The target was a FAS1-like dehydratase domain-containing protein from Bacillales, possibly represented here by a single domain.

Target sequence: MNSVRHRILMTAEWISDYAQSIEAPVQTTNGNLIAPSTMPIIFWQAFDIPWLSKGEPLLHGSQRFSYQAPITAGMTLDCELALTSKVQKDGRQGKLTFYTHTLVCKCEDELIVTAETVLIRVGDDHDEKMHNG

Starting minibinder, 93 residues: ETVELSNEVARVAFLMVQVGLLKLIEKQREVLAALSPEERALLREFYATREELRQVPPSLRKDPDEPAPYDIDLDSDESGPPPRYRARITRRL

Predicted complex (target, then binder):
Amino acid sequence: MNSVRHRILMTAEWISDYAQSIEAPVQTTNGNLIAPSTMPIIFWQAFDIPWLSKGEPLLHGSQRFSYQAPITAGMTLDCELALTSKVQKDGRQGKLTFYTHTLVCKCEDELIVTAETVLIRVGDDHDEKMHNG
Amino acid sequence: ETVELSNEVARVAFLMVQVGLLKLIEKQREVLAALSPEERALLREFYATREELRQVPPSLRKDPDEPAPYDIDLDSDESGPPPRYRARITRRL
């Protein structure tokens, strides 16, 4: 099983704090704060991800966000983060392991945003230490 | 319609997303404090471009307050020195 789920409440305070932290302009729709478009990246902090080694440095290879509707304050998002691909390739400094994760966020059963995150581990595959992990 | 942003904007945007992904509000502040005024302007350009693409022309919307679907793609290419960055925003109708 390479999927975890978490329900996330999008508060105005959290949206404002994140926007300030990245110096994004504060925007509203119908009086509600709109989360900056990159905000789903910090949803990772809500997940305990058993298939990734804790403390191992990872490179961020690519990031996609696909919005069907904006994230606004007051939404409760039903989020699922899944490992959708693990691929090893040879690189200049040994093996590279590419982890592709897909995050799907819905509000009241309607899709709001999906995110695709490619993380890269440099070096030997850590599966030997993470058997049945 | 797709807008491709400069490599410099893409690098700064990708860095901020990476810091958010790996940890923590404190790291984001440190990165922002280290950015030059030019790099800060690139972040504002990235967010302004995203907002413009989110505003679908009225002829394509039923409700002018309804935001349009859109995609944001951030990539790095580490295959050669120096690394290259891309940022692309695509409005879907």

The target site comprised helical stretches around D17–I22 and T38–Q45, a strand spanning L59–Y67, and neighbouring loops. All structures and binding changes were computed, and none was measured experimentally. The starting design, which could not be placed on the target with confidence, served as the first parent sequence. Mutations always refer to the binder.

## Mutant 1: Q18R, L22F

Q18R and L22F changed helix 1, where neither original residue had assignable contacts. Predicted binding was greatly improved, and the mutant became the parent sequence. Both new side chains lay against target H60, and R18 hydrogen-bonded to its backbone. Together they may have anchored the helix, though their contributions were not separated.

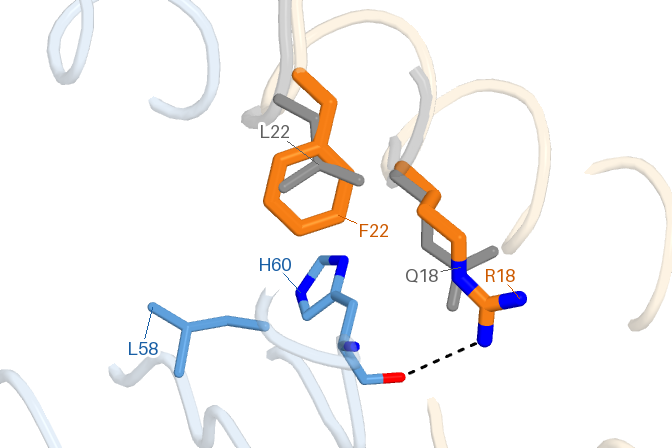
Q18R and L22F near target L58 and H60, with old side chains gray, new ones orange and target residues blue. Throughout, dashed lines are the polar contacts of just the one model drawn; the discussion ignores those that don't recur across predictions.

## Mutant 2: G20R, Y70H

G20R replaced a helix 1 glycine whose backbone hydrogen-bonded to target Q45. Y70H replaced a strand 2 tyrosine that rested on target Y67 and paired with its backbone. The mutant underperformed badly in silico and had no reliable placement. Crowding by arginine or poorer packing by histidine could have been responsible.

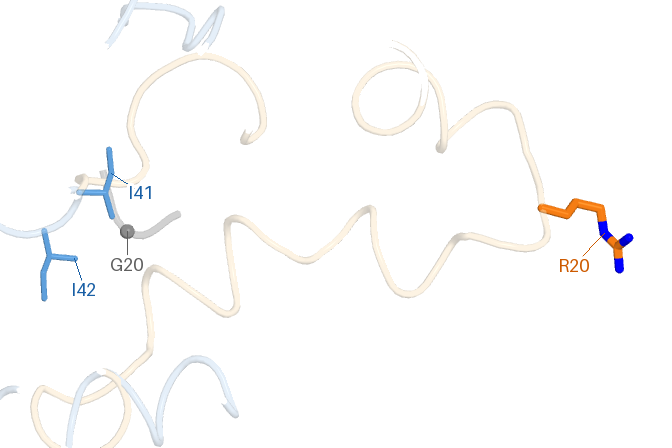
G20R overlaid on the parent pose, with target I41 and I42.

## Mutant 3: L53M, Y70L

L53M altered a helix 3 residue without persistent target contact, while Y70L removed the ring beside target Y67. The modelled interaction got much weaker, leaving the binding mode uncertain. Y70L was the likelier cause, since it changed a residue at the interface.

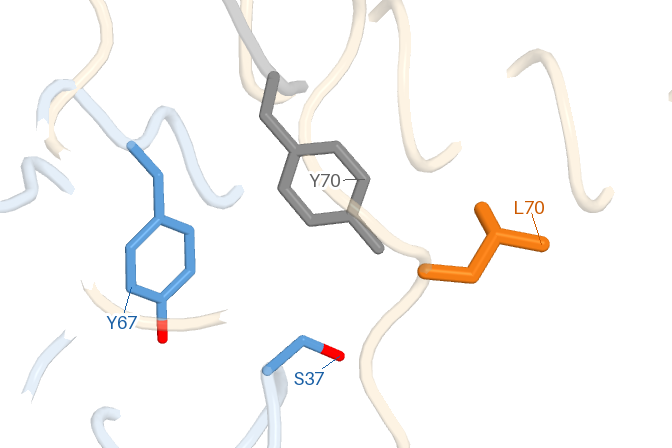
Y70L overlaid on the parent pose, with target S37 and Y67.

## Mutant 4: R61H, Y70V

R61H changed a loop residue that grazed target Q68, and Y70V shortened the side chain lying on target Y67. The pair was computed to be highly unfavorable, and no dependable complex emerged. Valine generally suits strands, so strand preference alone seemed insufficient, although R61H may have contributed.

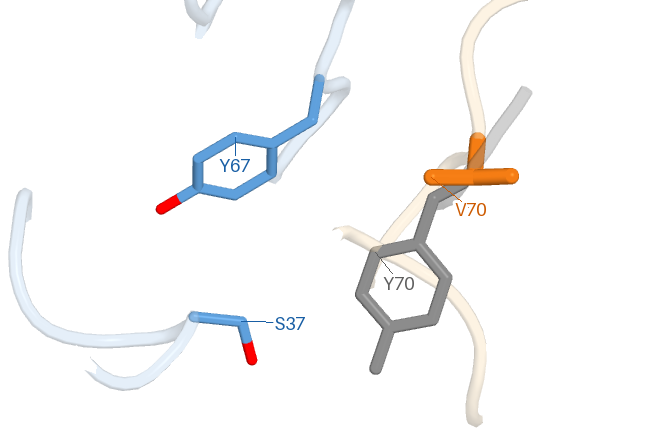
Y70V with target S37 and Y67.

## Mutant 5: R61Y, A68N

The loop mutations R61Y and A68N replaced residues that brushed target Q68 and packed against target S66, respectively. Predicted binding was sharply reduced. With no trustworthy pose, there were no new contacts to explain the loss.

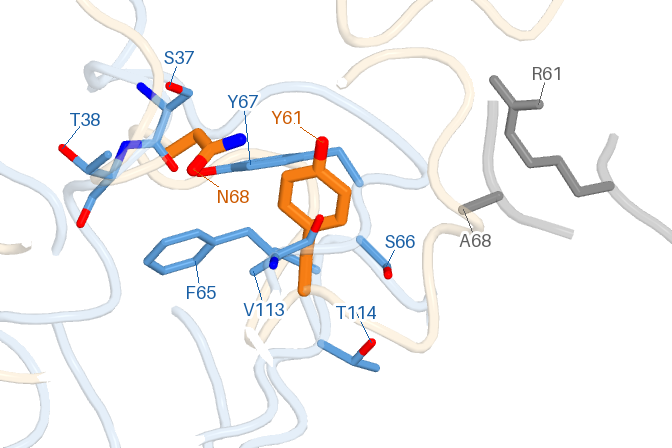
R61Y and A68N overlaid on the parent pose, with target residues including S37, F65, S66 and Y67.

## Mutant 6: R40V, F46I

In helix 3, R40V replaced an arginine salt-bridged to target E23, and F46I a phenylalanine with no consistent partner. The mutant underperformed in silico. V40 hardly reached E23, the I46 backbone hydrogen-bonded to target S37, and binder R54 left target I34. The lost charge pair plausibly outweighed the new bond.

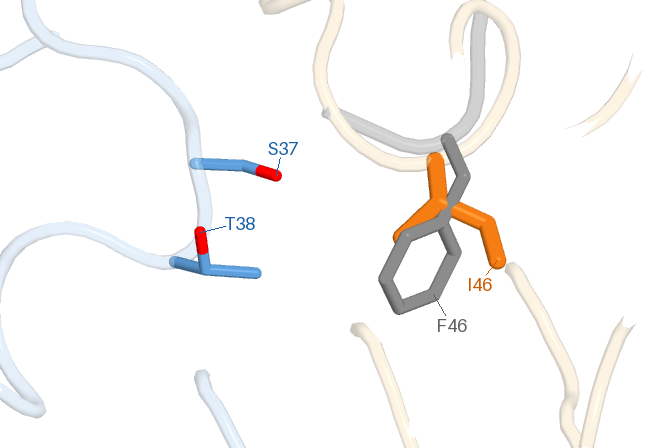
F46I with target S37 and T38.

## Mutant 7: Y47L, D75N

Y47L changed a helix 3 residue nestled against target I22 and A24, while D75N neutralized a strand 2 residue skimming target G61 and S62. Predicted binding was reduced. Both positions kept their partners, and L47 added packing with target T38 and backbone hydrogen bonding with target S37. Contacts were also gained elsewhere, so they did not account for the decline.

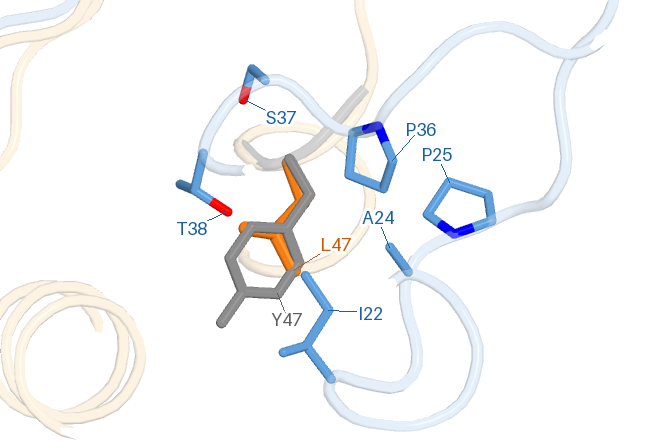
Y47L with target residues including I22, A24, S37 and T38.

## Mutant 8: I72Q

I72Q replaced a strand 2 isoleucine that packed against target F65 and paired with its backbone. This single mutation was computed to be strongly unfavorable, and the binder lost its defined position. A hydrophobic, β-branched side chain probably supported both strand shape and packing better than flexible, polar glutamine.

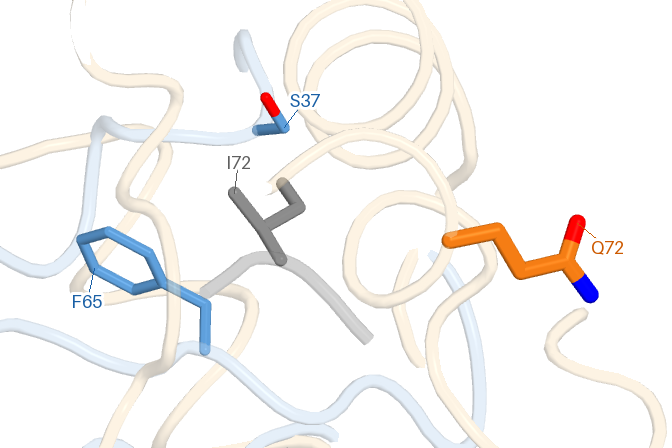
I72Q overlaid on the parent pose, with target S37 and F65.

## Mutant 9: L32P, Y70T

L32P changed a helix 2 residue touching target E23, and Y70T changed the partner of target Y67. The modelled interaction became far weaker, with no credible docking arrangement. Proline may have disrupted the helix, and threonine may have been too small to replace the ring.

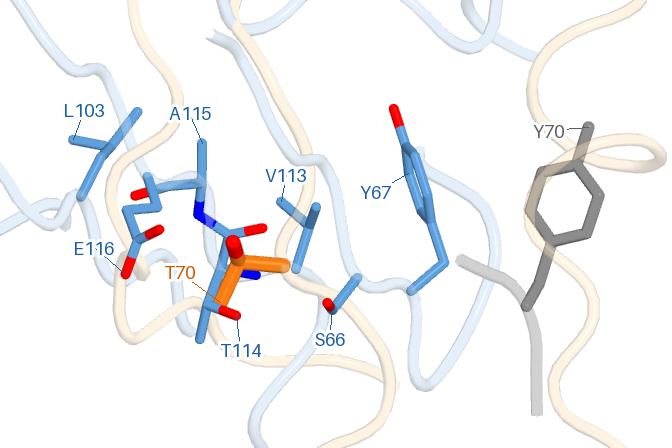
Y70T overlaid on the parent pose, with target residues including S66 and Y67.

## Mutant 10: L24G

L24G removed a side chain without stable target contact from the loop between helices 1 and 2. The mutant outperformed by a wide margin in silico and became the parent sequence. The pose shifted, bringing G24 into light contact with target I42 and Q45. The binder's L21 backbone hydrogen-bonded to Q45, and F22 reached target L58 and L119, while binder K23, A68 and P69 lost contacts. Glycine's backbone freedom probably allowed a turn that seated helix 1 better.

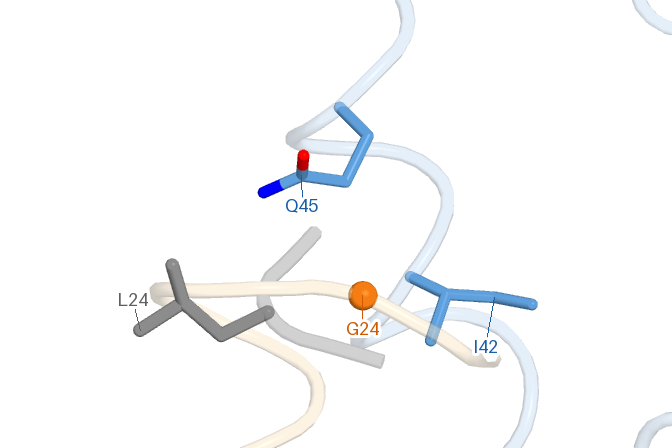
L24G with target I42 and Q45, the old binder overlaid on the new pose.

## Mutant 11: R18Q, F46R

R18Q reverted the arginine that contacted target H60 and its backbone, and F46R replaced a ring now resting on target T38. The modelled interaction got weaker. Q18 still touched H60 but lacked the hydrogen bond, and R46 only grazed target S37 and T38. Binder F14, L32 and Y47 also lost some packing. Either mutation could have loosened the interface.

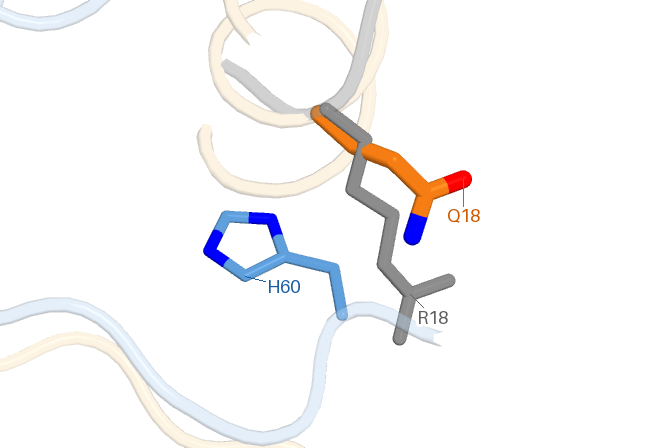
R18Q with target H60.

## Mutant 12: R44S, I72W

R44S replaced a helix 3 arginine salt-bridged to target E23, while I72W enlarged the residue paired with target F65. Predicted binding was greatly reduced. The binder shifted, neither new residue held a target contact, and binder Y70 lost its backbone pairing with target Y67. Tryptophan was perhaps too bulky for the paired strands, with the missing salt bridge a possible further cost.

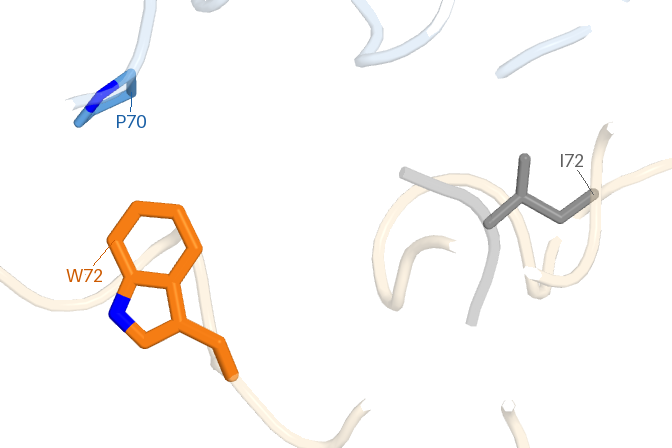
I72W with target P70, the old binder overlaid on the new pose.

## Mutant 13: R29E, L74K

R29E reversed a helix 2 charge that paired with target D17 and lay against S21. L74K changed a strand 2 residue making backbone and packing contacts with target Q63. The combination was computed to be very unfavorable and gave no reliable pose. Repulsion from D17, disturbed strand packing or both were plausible causes.

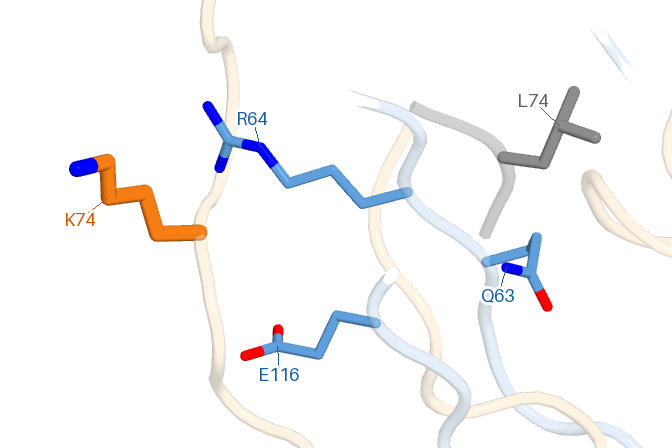
L74K overlaid on the parent pose, with target Q63, R64 and E116.

## Mutant 14: L32Y

L32Y replaced the leucine lying across target S21, I22 and E23. Predicted binding was essentially unchanged, and the parent sequence was kept. Y32 touched I22 and hydrogen-bonded to E23, but binder R40 lost its salt bridge there. These and other nearby gains and losses apparently cancelled.

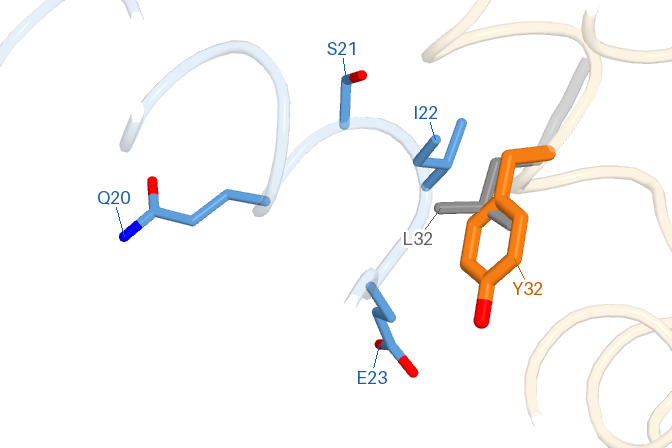
L32Y with target Q20, S21, I22 and E23.

## Mutant 15: Y70F, D77P

Y70F removed the hydroxyl from the ring contacting target S37 and Y67, and D77P changed a strand 2 residue with no lasting target contact. In silico, the mutant underperformed severely and could not be confidently placed. The hydroxyl may have mattered, but proline could equally have distorted the strand.

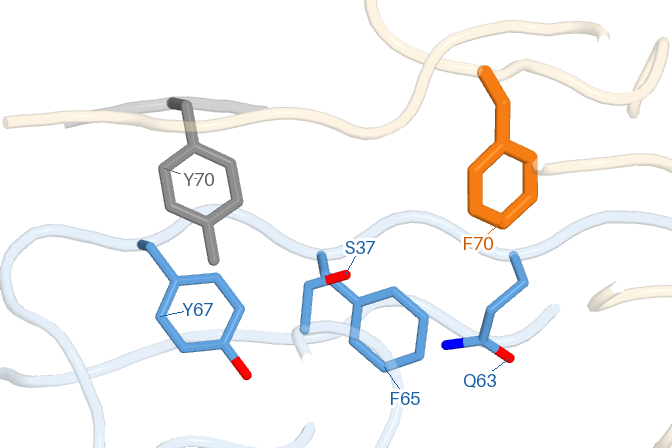
Y70F overlaid on the parent pose, with target S37, Q63, F65 and Y67.

## Mutant 16: L21R, R50K

L21R replaced a helix 1 leucine seated among target I41, W44 and H60, while R50K changed a helix 3 residue touching target S37. The modelled interaction got much weaker, and the pose became uncertain. Forcing a charge into a largely hydrophobic pocket seemed a likelier cause than the conservative lysine substitution.

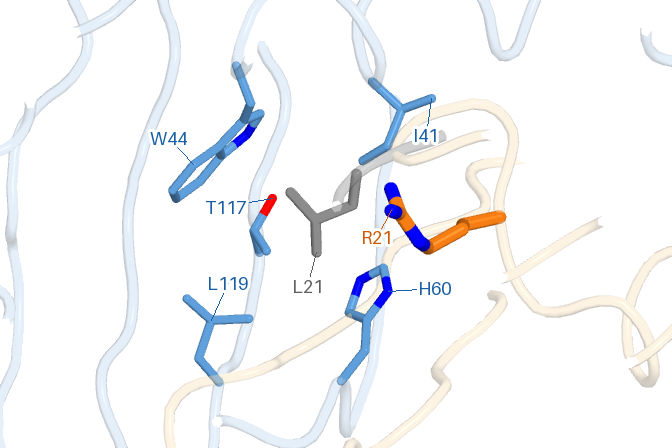
L21R overlaid on the parent pose, with target I41, W44, H60, T117 and L119.

## Mutant 17: R50A, D75W

R50A trimmed the arginine against target S37, and D75W enlarged the residue skimming target G61 and S62. The pair was computed to be favorable and was carried into the parent sequence. W75 packed against S62, A50 scarcely met S37, and binder D65 gained a hydrogen bond to target T29. The broad indole ring may have helped, but neither mutation was tested alone.

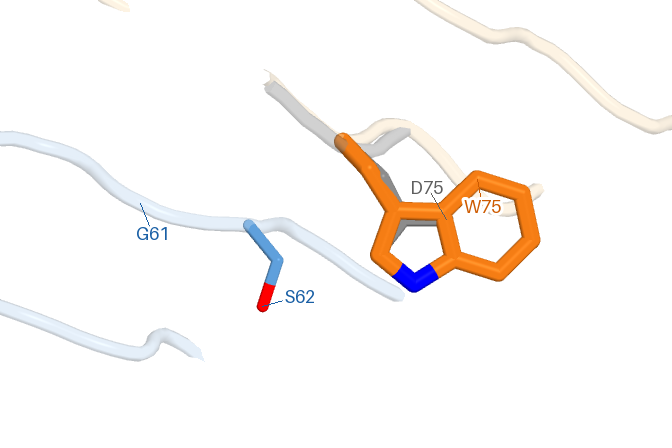
D75W with target G61 and S62.

## Mutant 18: L21G

L21G removed the side chain contacting target I41, W44, H60 and T117. Predicted binding stayed about level, so the parent sequence was retained. G21 preserved the backbone hydrogen bond to target Q45, but the pocket packing vanished and binder F22 left target L58 and L119. The contacts did not explain this tolerance, though an empty pocket may have cost less than a buried charge.

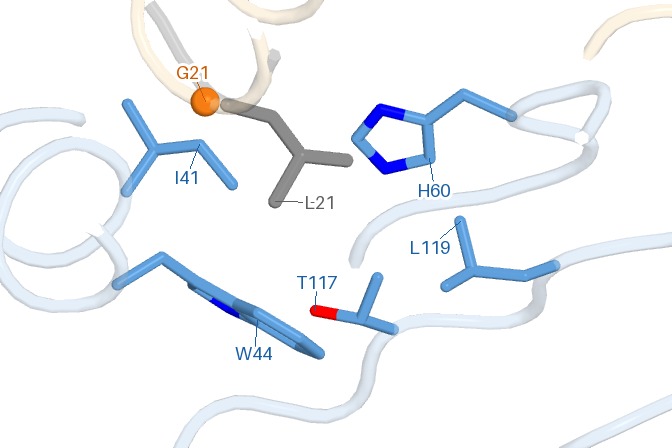
L21G with target I41, W44, H60, T117 and L119.

## Final design and target preferences

Mutant 17 was the best design overall, carrying Q18R, L22F, L24G, R50A and D75W. Its predicted binding was greatly improved over the start, and its interface was modelled with confidence.

Final sequence: ETVELSNEVARVAFLMVRVGLFKGIEKQREVLAALSPEERALLREFYATAEELRQVPPSLRKDPDEPAPYDIDLWSDESGPPPRYRARITRRL

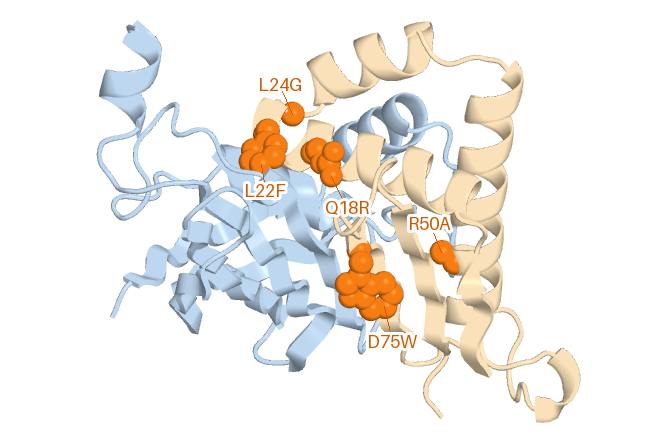
The final complex, with the target pale blue, the binder pale orange and side chains differing from the start as orange spheres.

The predictions favored a binder strand whose Y70, I72, L74 and S76 paired with the backbones of target Y67, F65, Q63 and G61. Isoleucine was preferred at 72, and tyrosine apparently at 70, although Y70 was never mutated alone. Tryptophan at 75 was favorable together with alanine at 50.

Around target H60, they favored binder R18 and aromatic F22 as a pair, followed by glycine at 24. Binder position 21 accepted leucine or glycine, and 32 accepted leucine or tyrosine. The target's acidic residues were met by binder arginines, with R29 at D17 and both R40 and R44 at E23, while binder Y47 covered target I22, A24 and T38.

The predictions argued most directly against polar glutamine at binder position 72. On the less certain evidence of double mutants, they also disfavored great bulk at 72, replacement of Y70, arginine at 20 or 21, substitution of the salt-bridging arginines, and proline within the interface helix 2 or strand 2.